# Reading the binding surface of TsaE

A tryptophan sits among valines and a tyrosine on the strands of TsaE, a tRNA threonylcarbamoyladenosine biosynthesis protein from Paracoccaceae. This greasy patch, bordered by acidic side chains, is the site for a 94-residue minibinder. All structures and outcomes here are model predictions, so experiments might show something different.

Target sequence: MSFLPPHIRSLDLPDADATADLGRRLGSVLASGDVVLLDGPIGAGKTHFSRTVIQDRMAQSGQVEDVPSPTFTLVQVYETDPEIWHADLYRLHHPDDVIELGLDVAFDEAICLVEWPDRLGDLTPKTALQLAFRNSADGESRQVTISGDAEWAARLQKIGLA

Starting binder: SRREAERRKRFLPWKLIQQILGEAPTEEGLEYIRRLRRYEGDPERFAEAARRLVRELFAEREGGEEIRRELEERIEEFRRAWREVEREEEEEEQ

Computed backbone of the complex, before any changes:
């Protein structure tokens, strides 16, 4: 990550249900053009958060389907309204690969949930929201640090996350 | 509407890509995505490229014949869905 947006808030997530609750609350206000960067180690809750956001949106428009990890597919696109792109960039080596995945266009037209976002390099949208997940020492709880611009801070304040 | 049709046409190729690559986790995923995306606006060429990729990915895999048959069905579903989007577009323009 070549740029870190300002800190908004840190939250303790005592269990997976807390991560899911964050996903439902934050997901409810996402719109086309919103990019959420999901930073953190394997197992810290990034995919669980993403699955919850996606499945909550599916439930609003019809049937809830499985949300498999995009580890090997690199991108999973969901026909929600607006559409959601779920990307895992761990296996990418160059920022140019991001363009080959169509993410540069998706950043402007969809909701994008991006795991391992440091691979974006200079292609990282300046207006992206960042969620940095960390495991706690006991390995059972998680922590998340939320960072974004002033517009994000105002949006998150309206739903109790800032 | 025209925006809805454009989103569906963008979604359909990616849905098929996800179905194919989801059956065979591979370190070559980006290269296969590149190959298919060359044809993403041309559903017949996209389907043809997808059939070739499916044969390549599953020719020597245990259970590969059944997976290929299932994915060929998904390819045909892709073609039908694309034609349906175009049919709906034509009806809205009248």
């Amino acid at each position: 990550m070549s740029f870190l947006p300002p800190h908004i808030r840190s939250l303790d997530l005592p269990d997976a249900d807390a991560t899911a609750d964050l996903g439902r609350r934050l997901g409810s206000v996402l719109a086309s053009g919103d990019v959420v960067l999901l930073d953190g180690p394997i197992g810290a809750g990034k995919t669980h958060f993403s699955r919850t956001v996606i499945q909550d949106r599916m439930a609003q428009s019809g049937q809830v389907e499985d949300v498999p990890s995009p580890t090997f597919t690199l991108v999973q696109v969901y026909e929600t309204d607006p559409e959601i792109w779920h990307a895992d960039l761990y296996r990418l080596h160059h920022p140019d690969d991001v363009i080959e995945l169509g993410l540069d266009v998706a950043f402007d037209e969809a909701i994008c949930l991006v795991e391992w976002p440091d691979r974006l390099g200079d292609l990282t949208p300046k207006t992206a929201l960042q969620l940095a997940f960390r495991n706690s020492a006991d390995g059972e709880s998680r922590q998340v640090t939320i960072s974004g611009d002033a517009e994000w801070a105002a949006r998150l304040q309206k739903i109790g996350l800032a | 509407s025209r925006r809805e049709a454009e989103r569906r046409k963008r979604f359909l190729p990616w849905k098929l890509i996800q179905q194919i690559l989801g059956e065979a986790p591979t370190e070559e995923g980006l290269e296969y995505i590149r190959r298919l995306r060359r044809y993403e606006g041309d559903p017949e060429r996209f389907a043809e490229a997808a059939r070739r990729l499916v044969r390549e990915l599953f020719a020597e895999r245990e259970g590969g014949e059944e997976i290929r048959r299932e994915l060929e069905e998904r390819i045909e579903e892709f073609r039908r869905a694309w034609r349906e989007v175009e049919r709906e577009e034509e009806e809205e323009e009248q």

The binder's first helix lays Phe11 and Trp14 on the target's strands, with Trp14 against the target's Trp85. A loop passes the target's Phe72, and the second helix meets its Leu74 and Leu101. Each mutant is made from, and compared with, the working design, meaning the best binder so far.

## The two helices and their connecting loop

Problem: What do Phe11Leu and Leu21Met do together in the first helix?

Solution: They bring a large predicted loss. Phe11 covers the target's Val77, Tyr78 and Glu79, whereas leucine meets Trp85 instead. Methionine only grazes the target's Thr73, where Leu21 rests. Either change could be responsible.

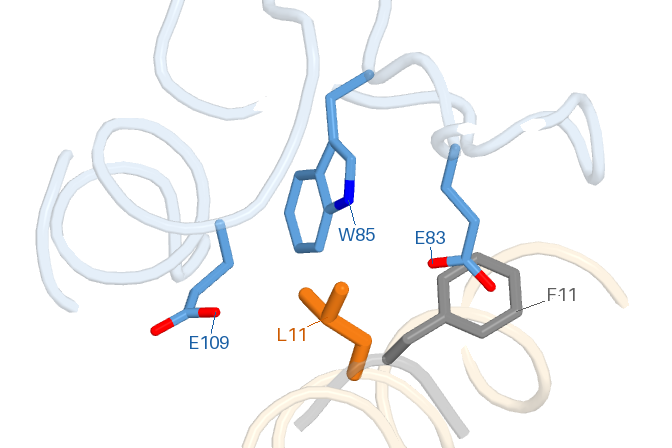
Phe11Leu near the target's Glu83, Trp85 and Glu109, with the old side chain gray, the new one orange and target residues blue. Throughout, dashed lines are the polar contacts of just the one model drawn; a bond that most other predictions lack is treated as absent in the text.

Problem: How does Arg34Asn fare in the second helix?

Solution: The result is a predicted loss. Asparagine touches and hydrogen-bonds to the target's Glu100, but arginine's salt bridge to Asp97 disappears. A long, positive side chain probably suits this acidic edge better.

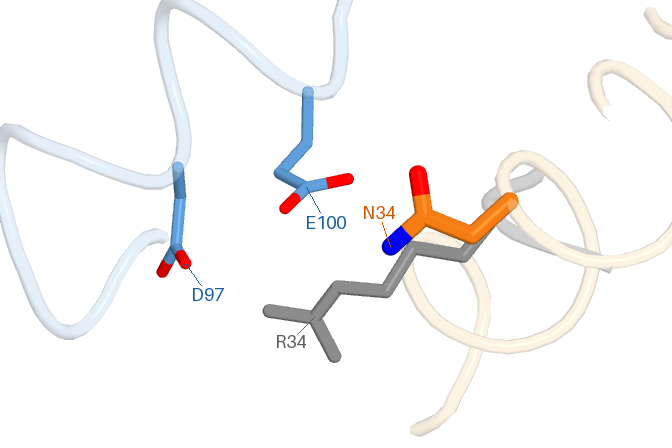
Arg34Asn with the target's Asp97 and Glu100.

Problem: What follows from Glu27Phe in the loop plus Ile33Phe in the second helix?

Solution: A large predicted loss follows. Glu27 ordinarily pairs with the target's Arg91, and Ile33 nestles against Leu74 and Leu101. The mutant cannot be placed reliably, so lost charge and added bulk both remain suspects.

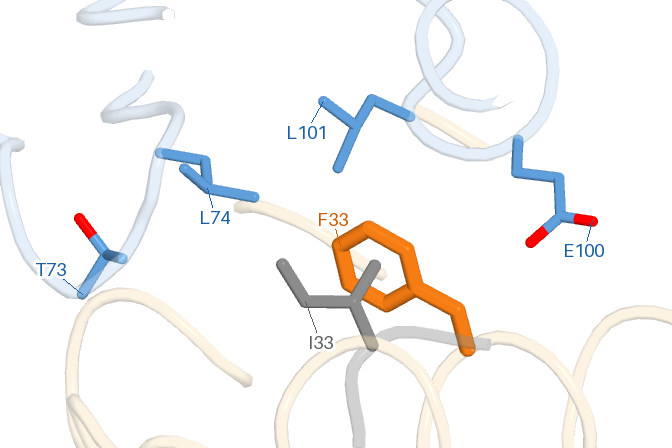
Ile33Phe with the target's Thr73, Leu74, Glu100 and Leu101.

Problem: What is the effect of Thr26Val in the loop?

Solution: It gives a predicted loss. Threonine only brushes the target's Phe72, and valine makes no lasting contact. The binder's Ile33 also leaves the target's Leu74, so removing the hydroxyl may disturb the neighboring helix.

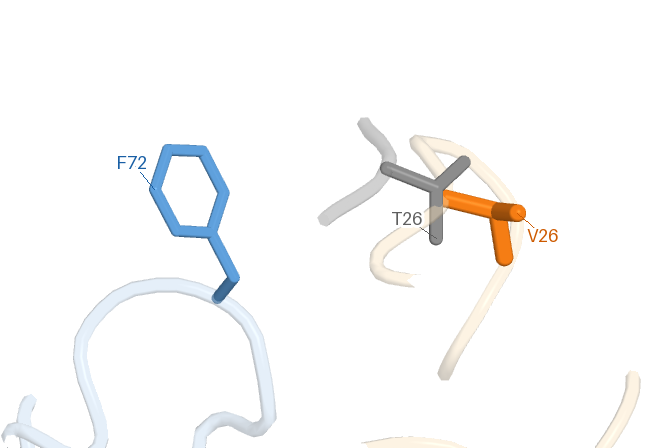
Thr26Val beside the target's Phe72.

Problem: How does Ile33Leu compare?

Solution: The predicted loss is large. Isoleucine's fit against the target's Leu74 and Leu101 gives way to an uncertain pose. The two side chains differ only in branching, which suggests that shape matters here beyond greasiness.

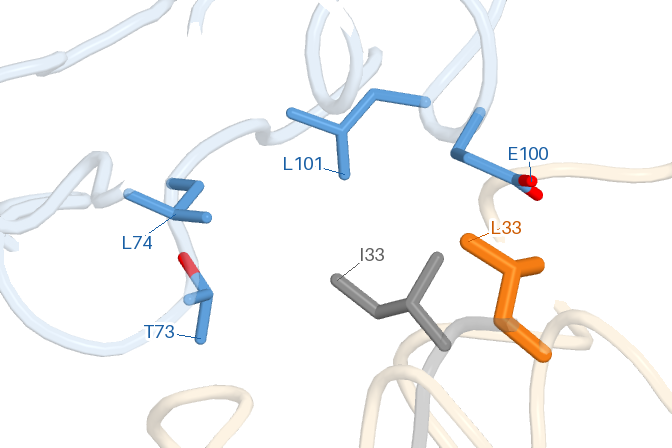
Ile33Leu with the target's Thr73, Leu74, Glu100 and Leu101.

Problem: What does Arg7Asn do early in the first helix?

Solution: It causes a large predicted loss. Arginine merely skims the target's Asp81 and Glu83, and asparagine skims Glu109. Yet the binder moves: its Arg10 loses the bridge to the target's Glu83, and its Phe11 trades Val77 and Tyr78 for Trp85 and Val105. Position 7 may influence how the helix sits.

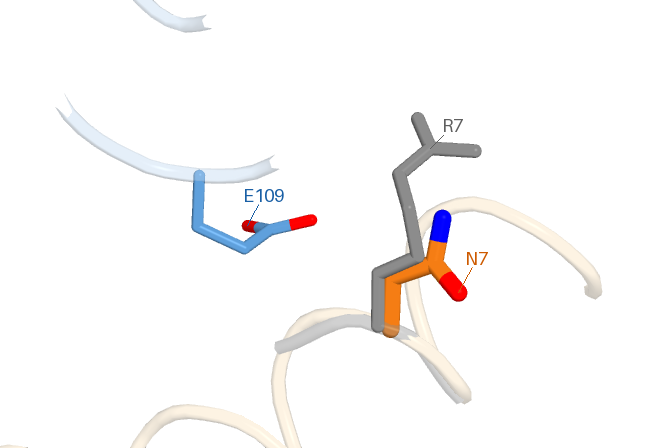
Arg7Asn near the target's Glu109.

Problem: What comes of pairing Leu21Thr with Thr26Arg?

Solution: The pair shows a large predicted loss. Leu21 normally rests on the target's Thr73, with Thr26 just reaching Phe72. No dependable pose emerges for the mutant, and the two edits cannot be separated.

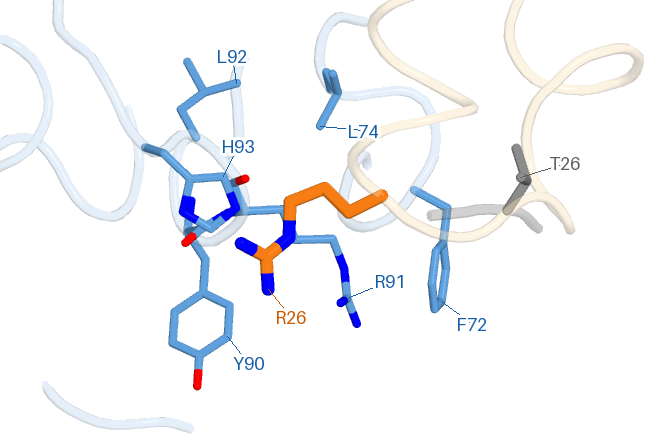
Thr26Arg, overlaid on the earlier pose, near the target's Phe72, Leu74 and Arg91.

## The first helix and its neighbors

Problem: What happens with Pro13Val in the first helix?

Solution: This is a predicted gain, and the mutant becomes the working design. Neither side chain keeps contact with the target. Elsewhere, the binder's Arg37 gains a hydrogen bond to the target's Ile99 backbone, while its Ile33 leaves Leu101. These contacts explain little, but proline lacks a backbone NH, so replacing it may regularize the helix.

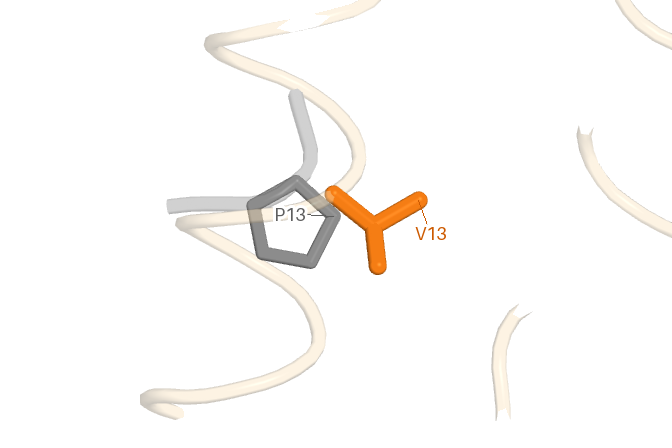
Pro13Val, with no target residue close enough to be drawn.

Problem: How do Lys15Ser and Leu30Met fare, one in each helix?

Solution: Together they produce a large predicted loss. Serine adds a hydrogen bond to the target's Glu83 where lysine had no steady partner. Methionine, however, meets Glu100 in place of leucine's Leu74, Asp97 and Leu101, and the binder shifts. Giving up that nonpolar packing is a plausible cause, though untested alone.

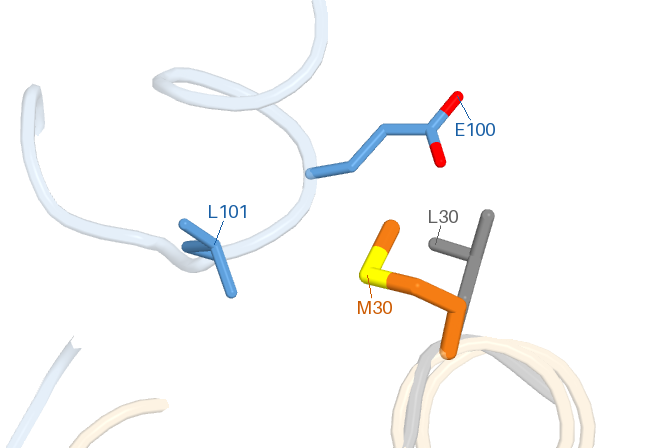
Leu30Met with the target's Glu100 and Leu101.

Problem: What results from Pro25Glu in the loop with Ile33His?

Solution: A large predicted loss results. In the working design, Pro25 lies on the target's Phe72 and Ile33 on its Leu74. The mutant has no trustworthy pose, leaving the contribution of each edit unclear.

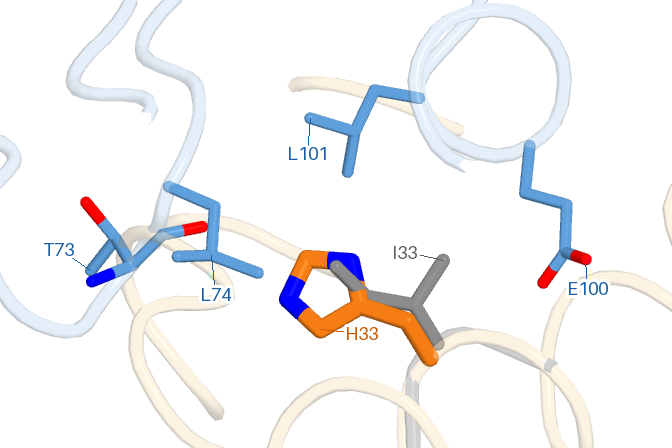
Ile33His, overlaid on the earlier pose, near the target's Thr73, Leu74, Glu100 and Leu101.

Problem: What do the adjacent edits Trp14Met and Lys15Leu do?

Solution: They yield a predicted gain, and both join the working design. Trp14 spans the target's Val75, Val77, Trp85 and Leu101, whereas methionine meets Leu101 and Gly102. Leucine reaches the target's Glu83 and Trp85 from a previously idle position. The binder shifts, and its Arg7, Arg8 and Arg10 pair with the target's Asp108, Glu109 and Asp104, respectively. Two flexible nonpolar side chains may fit more easily than one big ring, but neither earns the credit alone.

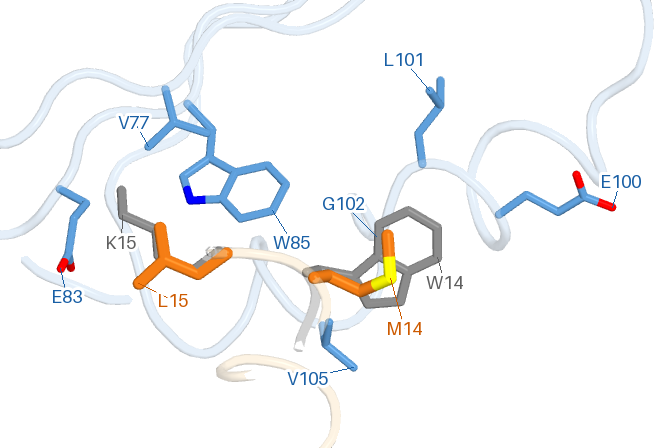
Trp14Met and Lys15Leu with the target's Val77, Glu83, Trp85, Leu101 and Gly102.

Problem: How does Gln18His with Leu30Arg compare?

Solution: The combination is a predicted loss. Histidine keeps glutamine's contacts in this pose, touching the target's Val75, Val77 and Trp85 and bonding to the Leu101 backbone. Arginine trades packing on the target's Leu101 for salt bridges to Asp97 and Glu100, which may be a poor exchange, although histidine could also contribute.

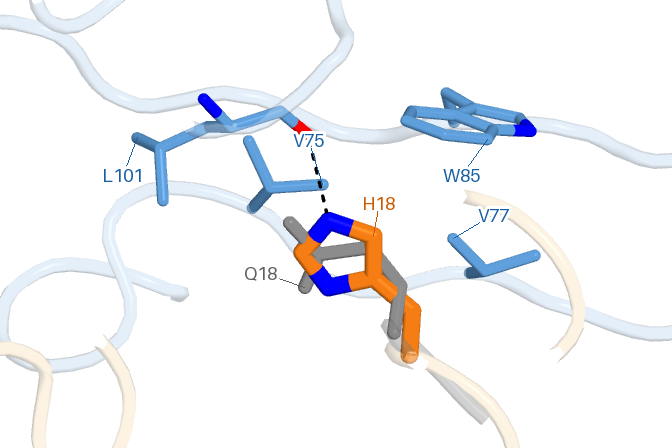
Gln18His with the target's Val75, Val77, Trp85 and Leu101.

## The polar rim

Problem: What does Glu27Ser do in the loop?

Solution: The prediction is essentially unchanged, and the edit is not kept. Here glutamate leans on the target's Phe72, while serine has no steady partner. That contact appears dispensable.

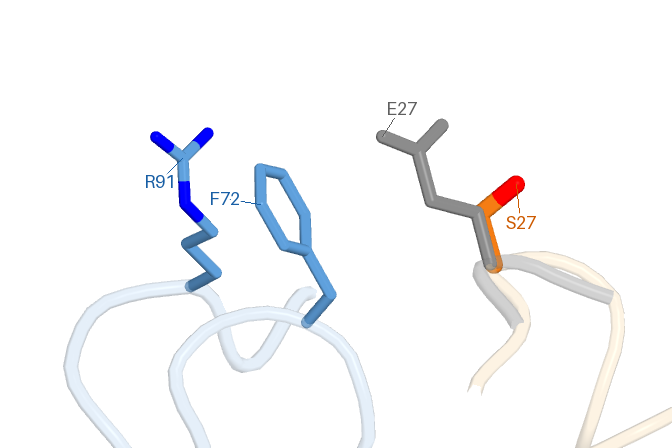
Glu27Ser near the target's Phe72 and Arg91.

Problem: What is the effect of Arg7Met?

Solution: It makes no real predicted difference, so arginine stays. The bridge to the target's Asp108 gives way to packing on Glu109. As the binder moves, its Arg10 switches from the target's Asp104 to Glu109, perhaps compensating. Given the asparagine result in an earlier design, length may count for more than charge here.

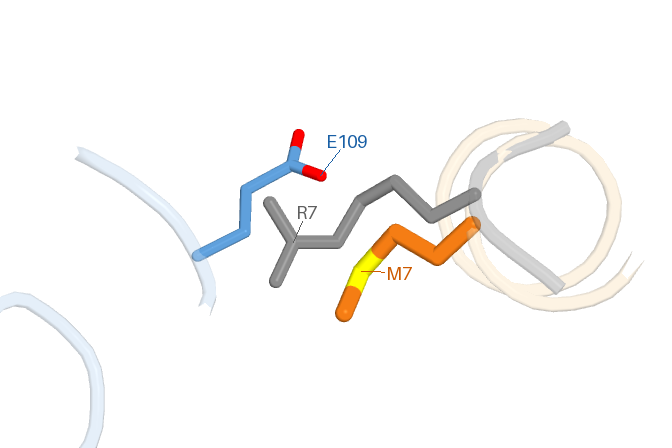
Arg7Met near the target's Glu109.

Problem: What follows from Arg10Trp and Leu15His in the first helix?

Solution: The outcome is a large predicted loss. Tryptophan still touches the target's Val105 but cannot form arginine's bridge to Asp104. Histidine retains leucine's contacts with the target's Glu83 and Trp85 and adds a hydrogen bond to Glu83. The binder's Arg8 also loses its bridge to Glu109, so weaker charge pairing may be involved.

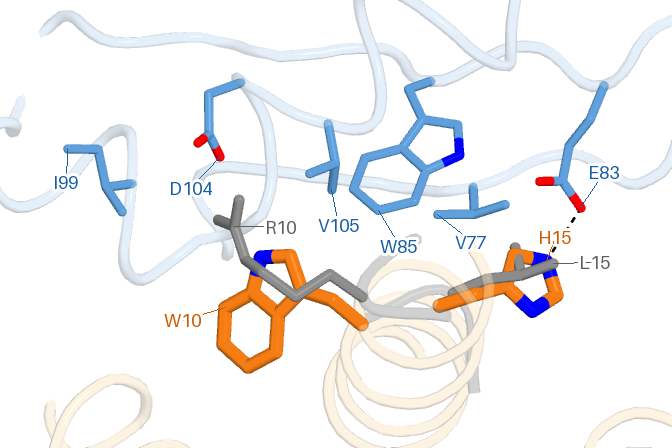
Arg10Trp and Leu15His with the target's Glu83, Trp85, Asp104 and Val105.

## The surface around the target's Leu101

Problem: How does Ile33His fare alone in the present working design?

Solution: It delivers a predicted gain and is carried forward. Histidine preserves isoleucine's contact with the target's Leu101 and adds a hydrogen bond to the Thr73 backbone, plausibly anchoring the second helix. The binder resettles, with its Arg7 now bridging to the target's Glu83. The earlier loss with this edit may therefore reflect Pro25Glu or the different first helix.

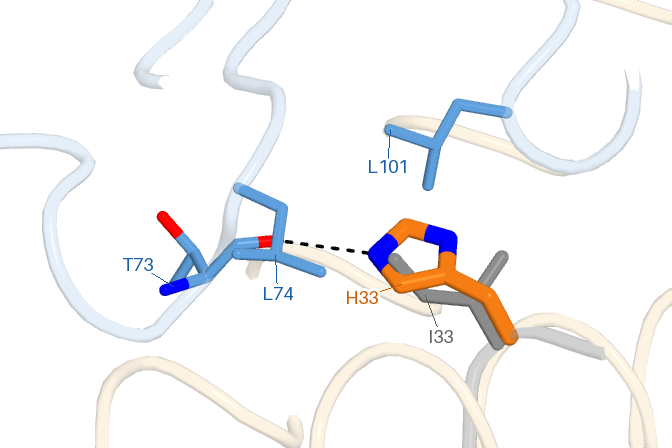
Ile33His with the target's Thr73, Leu74 and Leu101.

Problem: What does Met14Tyr do in the first helix?

Solution: A large predicted loss is the result. Methionine now lies on the target's Val75, Val77 and Trp85. Tyrosine gives up Val75, reaches Leu101, and hydrogen-bonds to the backbone of Leu101 and Gly102. The contacts do not explain the size of the loss, though a rigid, polar-tipped ring may fit less comfortably.

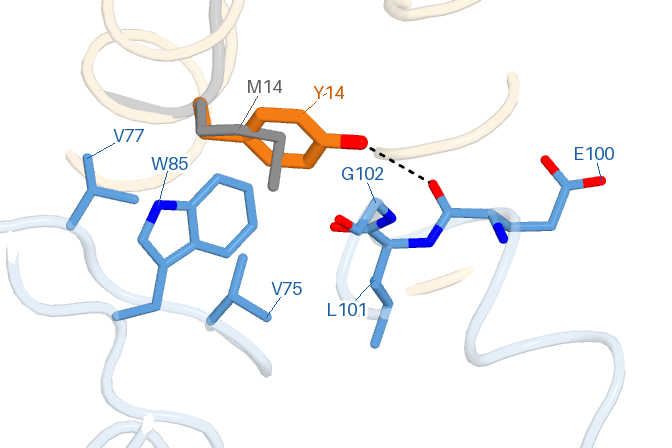
Met14Tyr with the target's Val75, Val77, Trp85, Leu101 and Gly102.

## What this target wants

The best design carries Pro13Val, Trp14Met, Lys15Leu and Ile33His. It shows a large predicted gain over the start, with a confidently modelled interface.

Final binder: SRREAERRKRFLVMLLIQQILGEAPTEEGLEYHRRLRRYEGDPERFAEAARRLVRELFAEREGGEEIRRELEERIEEFRRAWREVEREEEEEEQ

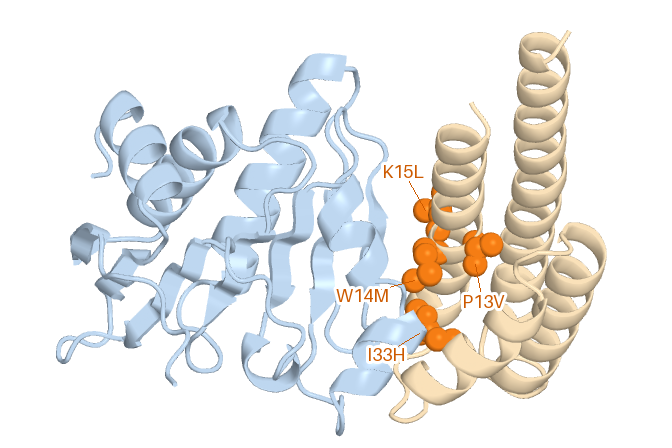
The final complex, with the target pale blue, the binder pale orange and the changed side chains as orange spheres.

The predictions favor a nonpolar face on the first helix, with Phe11, Met14 and Leu15 covering the target's Val77 and Met14 reaching its Trp85. The binder's Gln18 bonds to the target's Val77 backbone, while its Leu21 and Pro25 rest on Thr73 and Phe72. Position 13 does better with valine than proline, despite making no contact.

On the second helix, they favor Leu30 against the target's Leu74 and Leu101, and His33, which combines packing with a backbone hydrogen bond. Arginines suit the acidic border: the binder's Arg3, Arg7 and Arg10 meet the target's Glu83 or Glu109, and its Arg34 and Arg37 meet Asp97 and Glu100.

The single edits that the predictions argue against are asparagine at binder position 7 or 34, tyrosine at 14, valine at 26 and leucine at 33. They also caution against trading nonpolar packing for polar contacts, since several mutants gain hydrogen bonds or salt bridges and still show a predicted loss.